Nanobody variants against a head decoration protein

Target, the head decoration protein from Oxalobacteraceae: MTDYTKAAARADASLRRKGGLVTLRRETQPDYDPGTGGPVPGTGGQADYIGTGVKLNYNQDDIDGTLIKQGDQQLLLSPLQRDGTKMPTPSTSDTVLIGAKAYTIADVINLEPTDVALLYTLQLRGV

Starting nanobody, numbered sequentially along its chain: QVQLVESGGGLVQPGGSLRLSCVASGFTKSFIVMNWFRQAPGKEREFVAGVIVQFDVAYYADSVKGRFTVSRDDAKNTVYLQMNSLKPEDTGVYYCKRISISLPHILWGQGTQVTVSS

Structure prediction before any mutation:
């Protein structure tokens, strides 16, 4: 148990040394109110989760034009936000912001040997 | 097509050592994590050790920490498991598992038998 928490911290430390700021942007839909047939006021919105990551290129041999397209990039994303709190598990509905560029997420692979995430890997596609 | 091939298993006395190899055959340069699992007779497959390759960050199950070491040779596409101070409870089939954003996302090897017996 403690070895996985320490491994997550070491992965975060490595990403802080080798990478840069990454924003995971999540749009949350408002709660539904069946009584009115519409959204619950004050629910939903946009949340930004600030973390650390490293972008990597796919090898040319991995690019098949369908599942992995030319220009797709890998993102190694820290399991921790910059403030040390947990980075929410990314989903394909989230947006990734790195610098001035936005990316959609084509796929997510989580490294969680237990309940503790050690690393998130994302397939990014430009908007 | 990418395959993982484990080798280095065998019969060893308690207290002995073995080094397992996991070689990625075929062409792949995008795997991110390599894990070792083992399966003892009558039990489920259990995590043993692993490494986040891009950062050389290793992690271990409590039962093997201090006795087993993961290392790698990128030029050979190989991850090693050095097993020292082996115990009868380390007996089982050892599998390597690649986790990668490239397809296939999860790939298992066929396994190598390790038997620790006097």
């Amino acid at each position: 148990m403690t070895d996985y928490t320490k491994a997550a911290a070491r992965a975060d430390a490595s990403l802080r040394r080798k990478g840069g700021l990454v924003t995971l942007r999540r749009e949350t839909q408002p709660d539904y109110d069946p009584g009115t047939g519409g959204p619950v006021p004050g629910t939903g919105g946009q949340a930004d989760y600030i973390g650390t990551g490293v972008k990597l290129n796919y090898n040319q041999d991995d690019i098949d034009g369908t599942l992995i397209k030319q220009g797709d990039q890998q993102l190694l994303l820290s399991p921790l936000q910059r403030d040390g709190t947990k980075m929410p598990t990314p989903s394909t509905s989230d947006t990734v912001l790195i610098g001035a560029k936005a990316y959609t997420i084509a796929d997510v692979i989580n490294l969680e040997p237990t309940d503790v995430a050690l690393l998130y890997t994302l397939q990014l596609r430009g908007v | 097509q990418v395959q993982l091939v484990e080798s280095g298993g065998g019969l060893v006395q308690p207290g002995g050592s073995l080094r397992l190899s996991c070689v990625a055959s075929g062409f792949t340069k995008s795997f991110i994590v390599m894990n070792w699992f083992r399966q003892a007779p009558g039990k489920e497959r259990e995590f043993v050790a692993g490494v986040i390759v891009q950062f050389d960050v290793a992690y271990y199950a409590d039962s093997v920490k201090g006795r087993f070491t993961v290392s790698r040779d990128d030029a050979k596409n190989t991850v090693y498991l050095q097993m020292n101070s082996l115990k009868p409870e380390d007996t089982g089939v050892y599998y390597c598992k690649r986790i990668s954003i490239s397809l296939p996302h999860i790939l298992w090897g066929q396994g190598t038998q390790v038997t620790v017996s006097s």

All structures and binding effects described here are computed predictions, not measurements.

1. The first variant combines K29R, V57I, S100G and L103R. Lys29 has no steady target contact, Val57 in CDR2 lies against target Ala7 and Arg10, and in CDR3 Ser100 grazes target Ile109 while Leu103 meets Leu67. Predicted affinity is higher, and the variant becomes the incumbent. Ile57 adds target Ala11, and Arg103 adds Ile68, a salt bridge to Asp107 and a hydrogen bond to Gln123. Arg29 and Gly100 touch little or nothing, so the other two mutations are the likelier contributors, though neither is isolated.

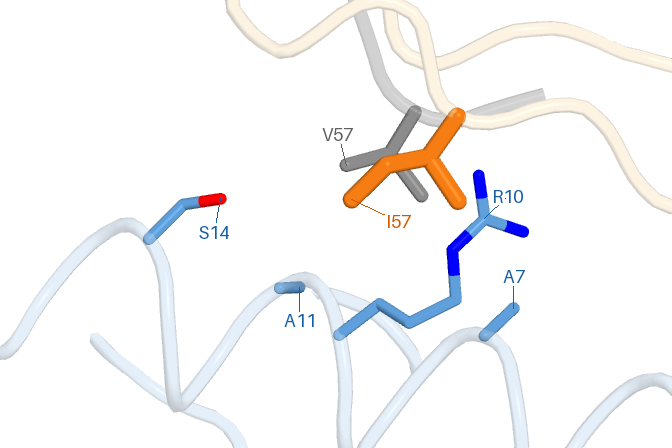
V57I beside target Ala7, Arg10 and Ala11, with the old side chain gray, the new one orange and target residues blue. The close-ups each come from a single predicted structure, whose polar contacts are dashed; the text counts only contacts that most of the models share.

2. I52V, I57L and I101V alter three isoleucines. Ile52 touches target Leu111, Ile57 the helix at Ala7, Arg10 and Ala11, and Ile101 in CDR3 meets Leu56, Tyr58 and Gln74. The calculation disfavors the variant. Val52 shifts to target Leu119, Leu57 retains only Ala11, and Val101 trades Leu56 and Gln74 for Asp62. Shorter or differently branched side chains may fit these surfaces less closely.

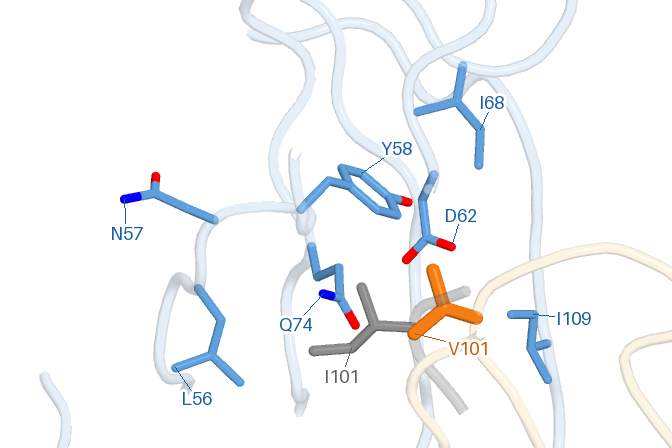
I101V near target Leu56, Tyr58, Asp62 and Gln74.

3. Next come R29N, I101K, S102G and R103V. Arg29 lacks a steady partner, Ile101 sits as before, Ser102 hydrogen-bonds to target Asp62, and Arg103 bridges to Asp107. Predicted affinity is about the same, and the incumbent stays. Lys101 keeps the isoleucine's neighbors and bonds to the backbone of target Asn57. Gly102 and Val103 lose their predecessors' polar bonds, although Val103 still meets target Leu67 and Ile68. Gains and losses may cancel.

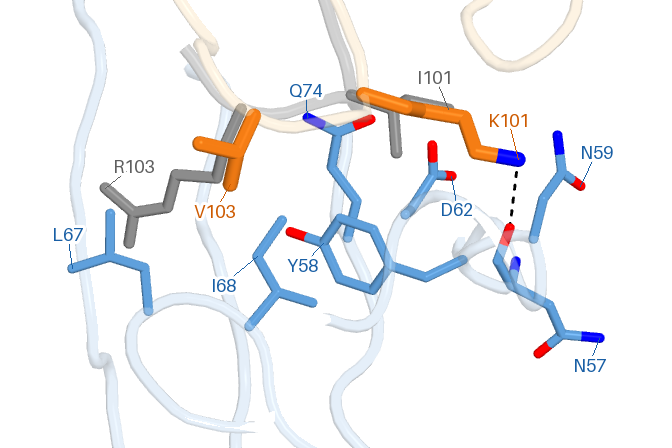
I101K and R103V near target Asn57, Tyr58, Leu67 and Ile68.

4. H105R replaces a CDR3 histidine resting against target Asp107 and Ile109. This variant is superior by the score and is carried forward. Arg105 preserves the Ile109 contact and forms a salt bridge with Asp107. Its longer, reliably positive side chain probably suits the acidic neighborhood better than a mostly neutral histidine.

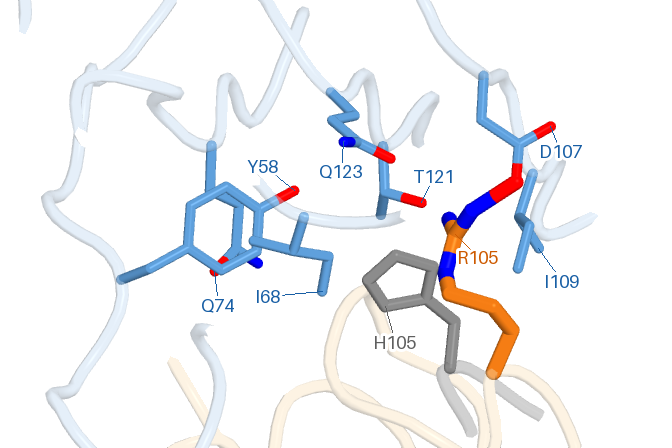
H105R beside target Asp107 and Ile109.

5. T28P, Y59L, I99E and R103E enter together. Thr28 brushes target Asp61, and Tyr59 in CDR2 covers Tyr4, Leu111, Pro113 and Leu118. Ile99 touches target Ile109, while Arg103 lies along Leu67 and Ile68. Predicted affinity is far lower. The complex cannot be modelled with confidence, so the new contacts are unknown. Glutamates near an acidic, partly hydrophobic surface are plausible causes, as is the lost aromatic ring.

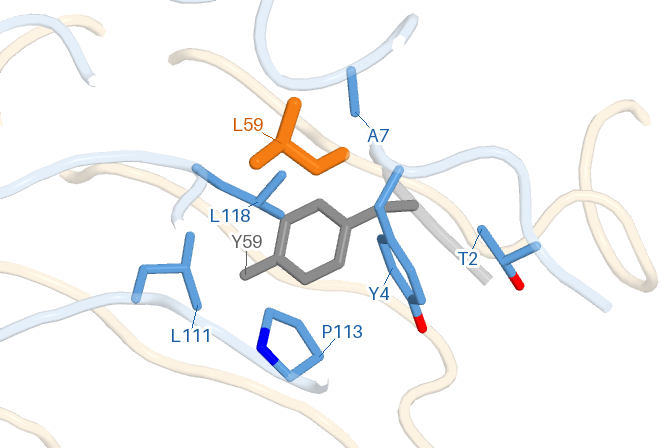
Y59L with target Tyr4, Leu111, Pro113 and Leu118.

6. This variant carries V33A, Q54I and P104S. Val33 in CDR1 contacts target Leu111, Gln54 in CDR2 contacts Leu76, and Pro104 has no steady partner. The calculation strongly favors it, making it the incumbent. Ala33 and Ile54 keep the same partners, and Ser104 skims target Leu67. Elsewhere, binder Ser30 gains hydrogen bonds to target Asp62, while binder Tyr59 loses some contacts. A nonpolar neighbor may suit target Leu76, and the loops may settle differently, but no single mutation can take the credit.

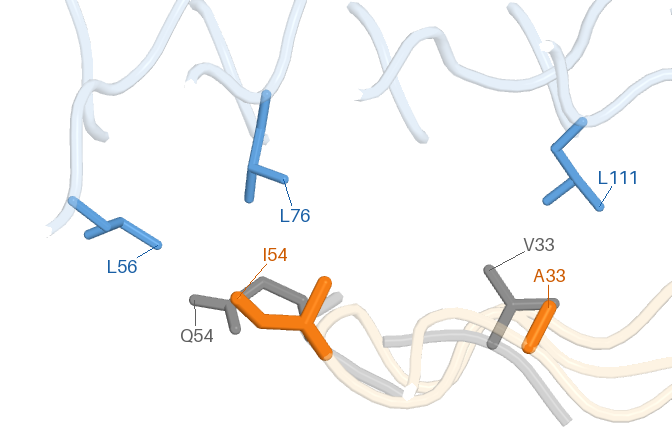
Q54I and V33A near target Leu56, Leu76 and Leu111.

7. N35L changes a CDR1 asparagine that only grazes target Leu111 and Pro113. The result is inferior by the score, so Asn35 remains. Leu35 makes firmer contact with Leu111, but binder Ser30 loses its hydrogen bonds to target Asn59 and Asp62. The local gain seems to come at the expense of the rest of the loop, despite a new salt bridge from binder Arg29 to target Asp62.

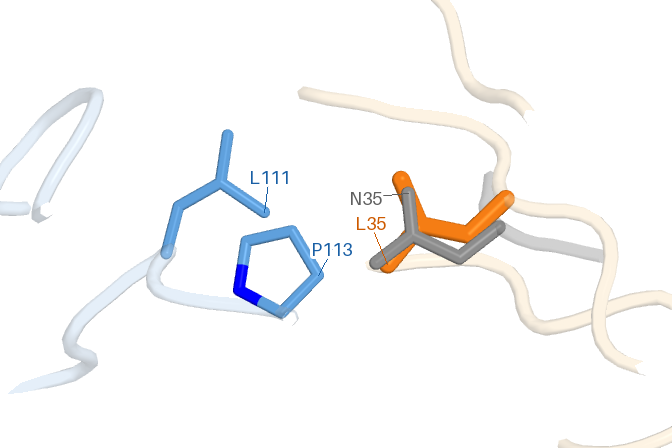
N35L beside target Leu111 and Pro113.

8. S102I replaces a serine now in only light contact with target Ile68, Asp107 and Ile109. Predicted affinity is higher, and this becomes the incumbent. Ile102 nestles among target Leu67, Ile68, Asp107 and Gln123, while binder Ile99 gains contact with target Ile109. The branched hydrocarbon probably fills space that serine leaves open.

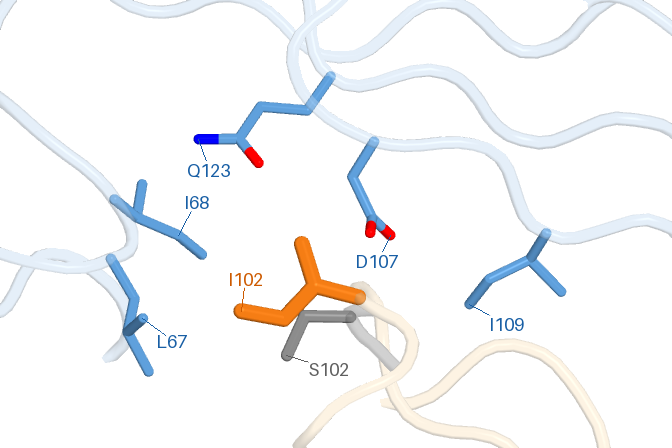
S102I among target Leu67, Ile68, Asp107 and Gln123.

9. I32S shortens a CDR1 residue that leans on target Thr121. The calculation shows no clear preference, and Ile32 is retained. Ser32 hardly reaches Thr121, suggesting that this contact contributes little.

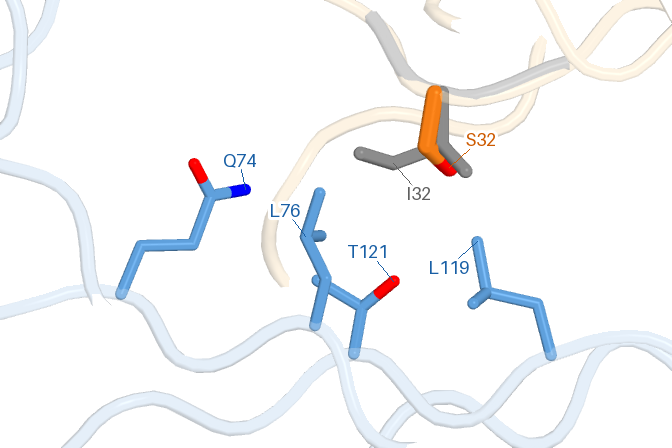
I32S near target Leu76 and Thr121.

10. I102W puts tryptophan where isoleucine meets target Leu67, Ile68, Asp107 and Gln123. The variant is disfavored by the calculation. Trp102 keeps only Ile68 of these and adds target Asp62, while binder Ile99 loses target Ile109. The broad ring probably cannot occupy the same recess.

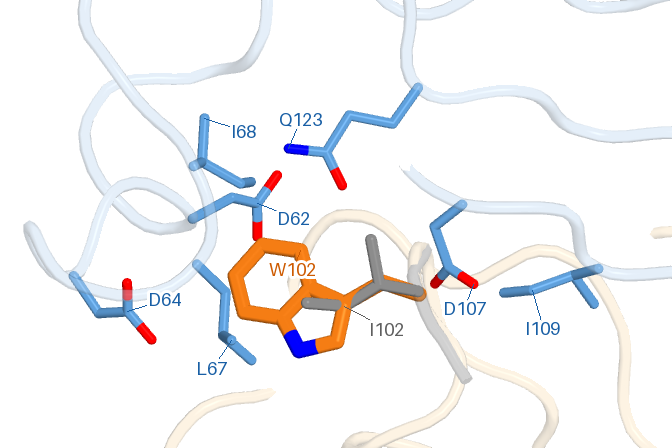
I102W near target Asp62, Leu67, Ile68 and Asp107.

11. I101L moves the branch point of a side chain now touching target Tyr58, Asp62 and Ile68. Predicted affinity is essentially unchanged, and the incumbent stands. Leu101 keeps Tyr58 and Asp62 but loses Ile68, so the exact shape appears to matter little here.

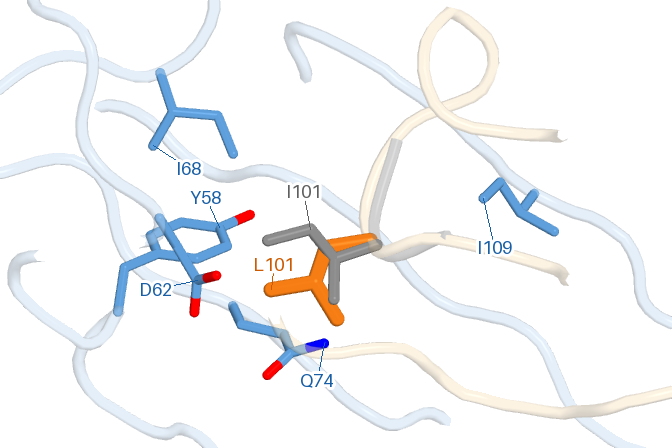
I101L beside target Tyr58, Asp62 and Ile68.

12. I102Y returns to the isoleucine lodged among target Leu67, Ile68, Asp107 and Gln123. By the score, the variant is inferior. Tyr102 holds Leu67 and Ile68 but loses the others, and binder Ile99 again leaves target Ile109. As with tryptophan, an aromatic ring seems to fit poorly and disturb its neighbors.

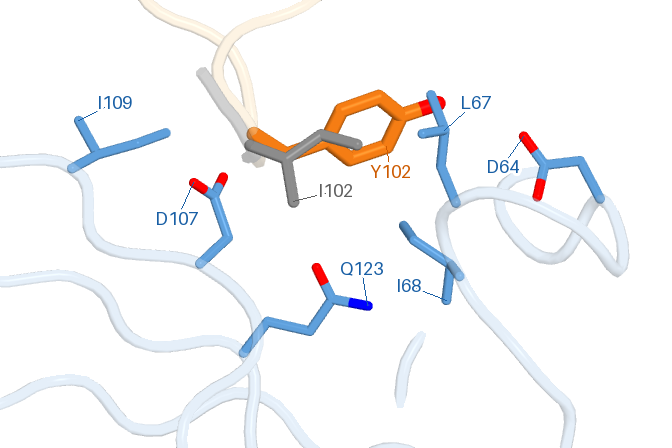
I102Y near target Leu67, Ile68, Asp107 and Gln123.

13. F55W, Y59I and R105S span CDR2 and CDR3. Phe55 contacts target Ser14, Leu15 and Leu119, and Tyr59 contacts Ala7, Pro113 and Leu118. Arg105 now bonds to the backbone of target Asp62, bridges to Asp64 and touches Ile68. Predicted affinity is much lower. Trp55 shifts toward target Lys18 and Leu76, Ile59 loses Pro113, and Ser105 has no steady contact. Binder Ile57 and Tyr60 also lose contacts with the target helix. Weakening both ends of the interface probably explains the drop, though the shares are unknown.

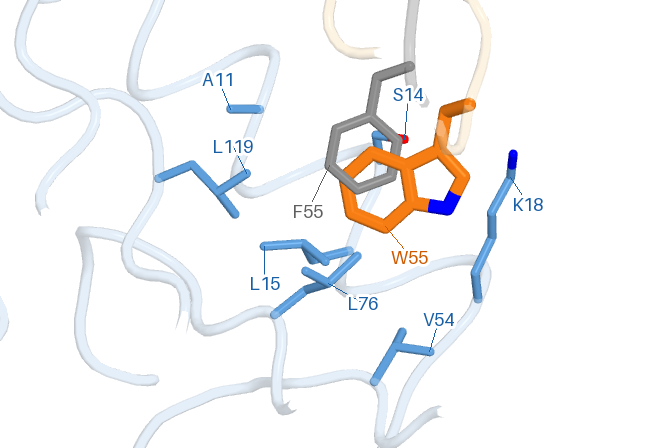
F55W near target Ser14, Leu15, Lys18 and Leu76.

14. D56N neutralizes a CDR2 aspartate that just reaches target Arg10. The variant is level with the incumbent by the score and is not adopted. Asn56 makes the same faint contact, so the charge appears unimportant.

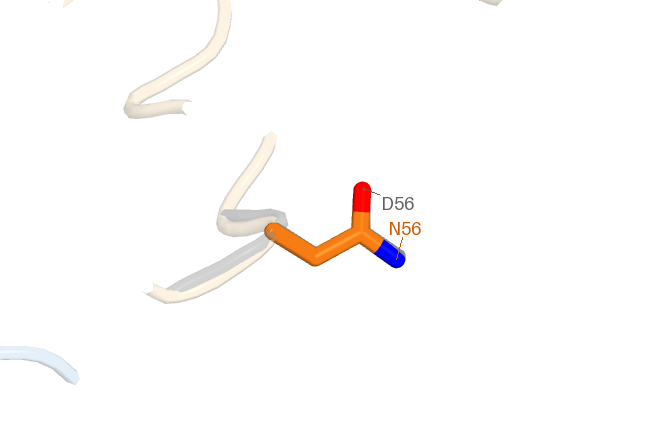
D56N, with no target residue close enough to be drawn.

15. S104T adds a methyl group to a CDR3 serine skimming target Leu67. Predicted affinity hardly moves, and Ser104 stays. Thr104 touches Leu67 just as lightly, consistent with a position at the rim of the interface.

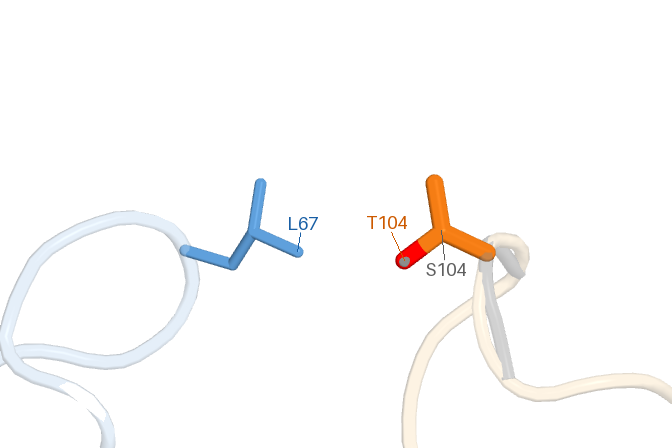
S104T near target Leu67.

16. I54V trims the side chain facing target Leu76. The calculation rates the two designs about equal, leaving Ile54 in place. Val54 still meets Leu76, so the smaller hydrophobe apparently suffices.

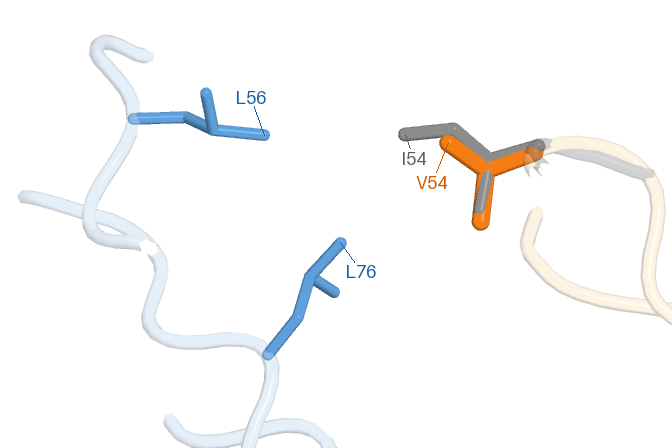
I54V beside target Leu56 and Leu76.

17. S30T, F55I, I57Q and Y59E arrive together. Ser30 hydrogen-bonds to target Asn59 and Asp62. Phe55 and Ile57 line the target helix from Ala7 to Leu15, and Tyr59 covers Ala7, Pro113 and Leu118. Predicted affinity is lower. Thr30 keeps the bonds, but Ile55 touches only target Ala11. Gln57 bonds to the helix backbone, and Glu59 bridges to target Arg10 while losing Pro113 and Leu118. Binder Tyr60 and Lys65 release target Asp3. The new polar bonds apparently fail to repay these losses.

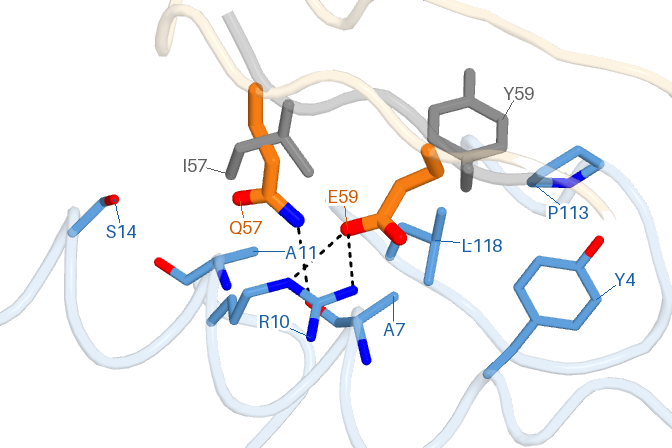
Y59E and I57Q near target Ala7, Arg10, Ala11 and Pro113.

18. F55Y adds a hydroxyl to the ring contacting target Ser14, Leu15 and Leu119. The score is about the same, and the incumbent is kept. Tyr55 retains Ser14 and Leu15 and exchanges Leu119 for Leu76, suggesting that either ring serves.

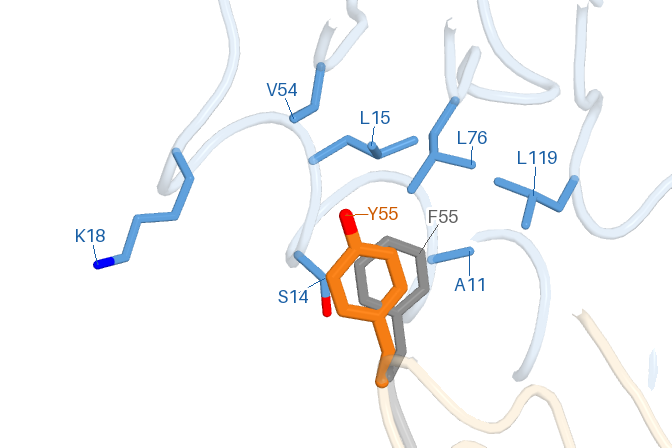
F55Y near target Ser14, Leu15, Leu76 and Leu119.

The best design is variant 8, carrying K29R, V33A, Q54I, V57I, S100G, S102I, L103R, P104S and H105R. Its modelled interface is confident, and its predicted affinity is far higher than that of the starting nanobody.

Final sequence: QVQLVESGGGLVQPGGSLRLSCVASGFTRSFIAMNWFRQAPGKEREFVAGVIVIFDIAYYADSVKGRFTVSRDDAKNTVYLQMNSLKPEDTGVYYCKRIGIIRSRILWGQGTQVTVSS

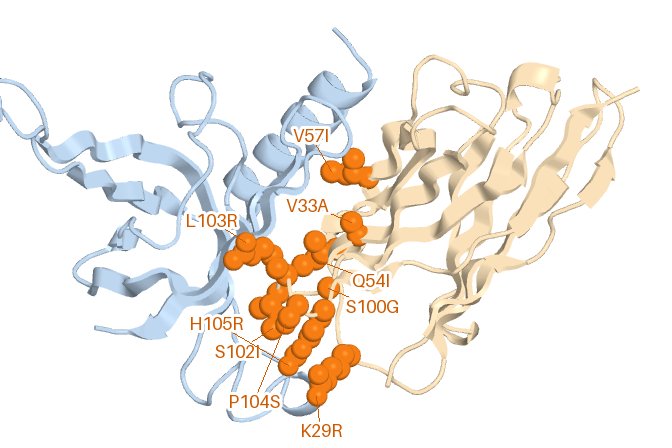
The whole final complex, with the target pale blue, the binder pale orange and side chains that differ from the start as orange spheres.

The predictions favor a largely nonpolar CDR2 against the target's first helix and adjoining strands. This means isoleucine or valine at binder position 54, phenylalanine or tyrosine at 55, and probably Ile52, Ile57 and Tyr59, although replacements at those three come only in combinations. In CDR3, they favor isoleucine at 102 against target Leu67 and Ile68, isoleucine or leucine at 101 against Tyr58, and arginine at 105 near the target's aspartates. Arg103 also pairs with target Asp107, but its separate value is unproven.

Binder Ser30 bonds to target Asn59 and Asp62, and framework Tyr60 and Lys65 hold target Asp3, contacts that several disfavored variants lose. Binder positions 32, 56 and 104 tolerate the single mutations tried. The predictions argue against aromatic rings at 102 and leucine at 35 and, less certainly, against acidic residues in CDR3 or removing the ring at 59.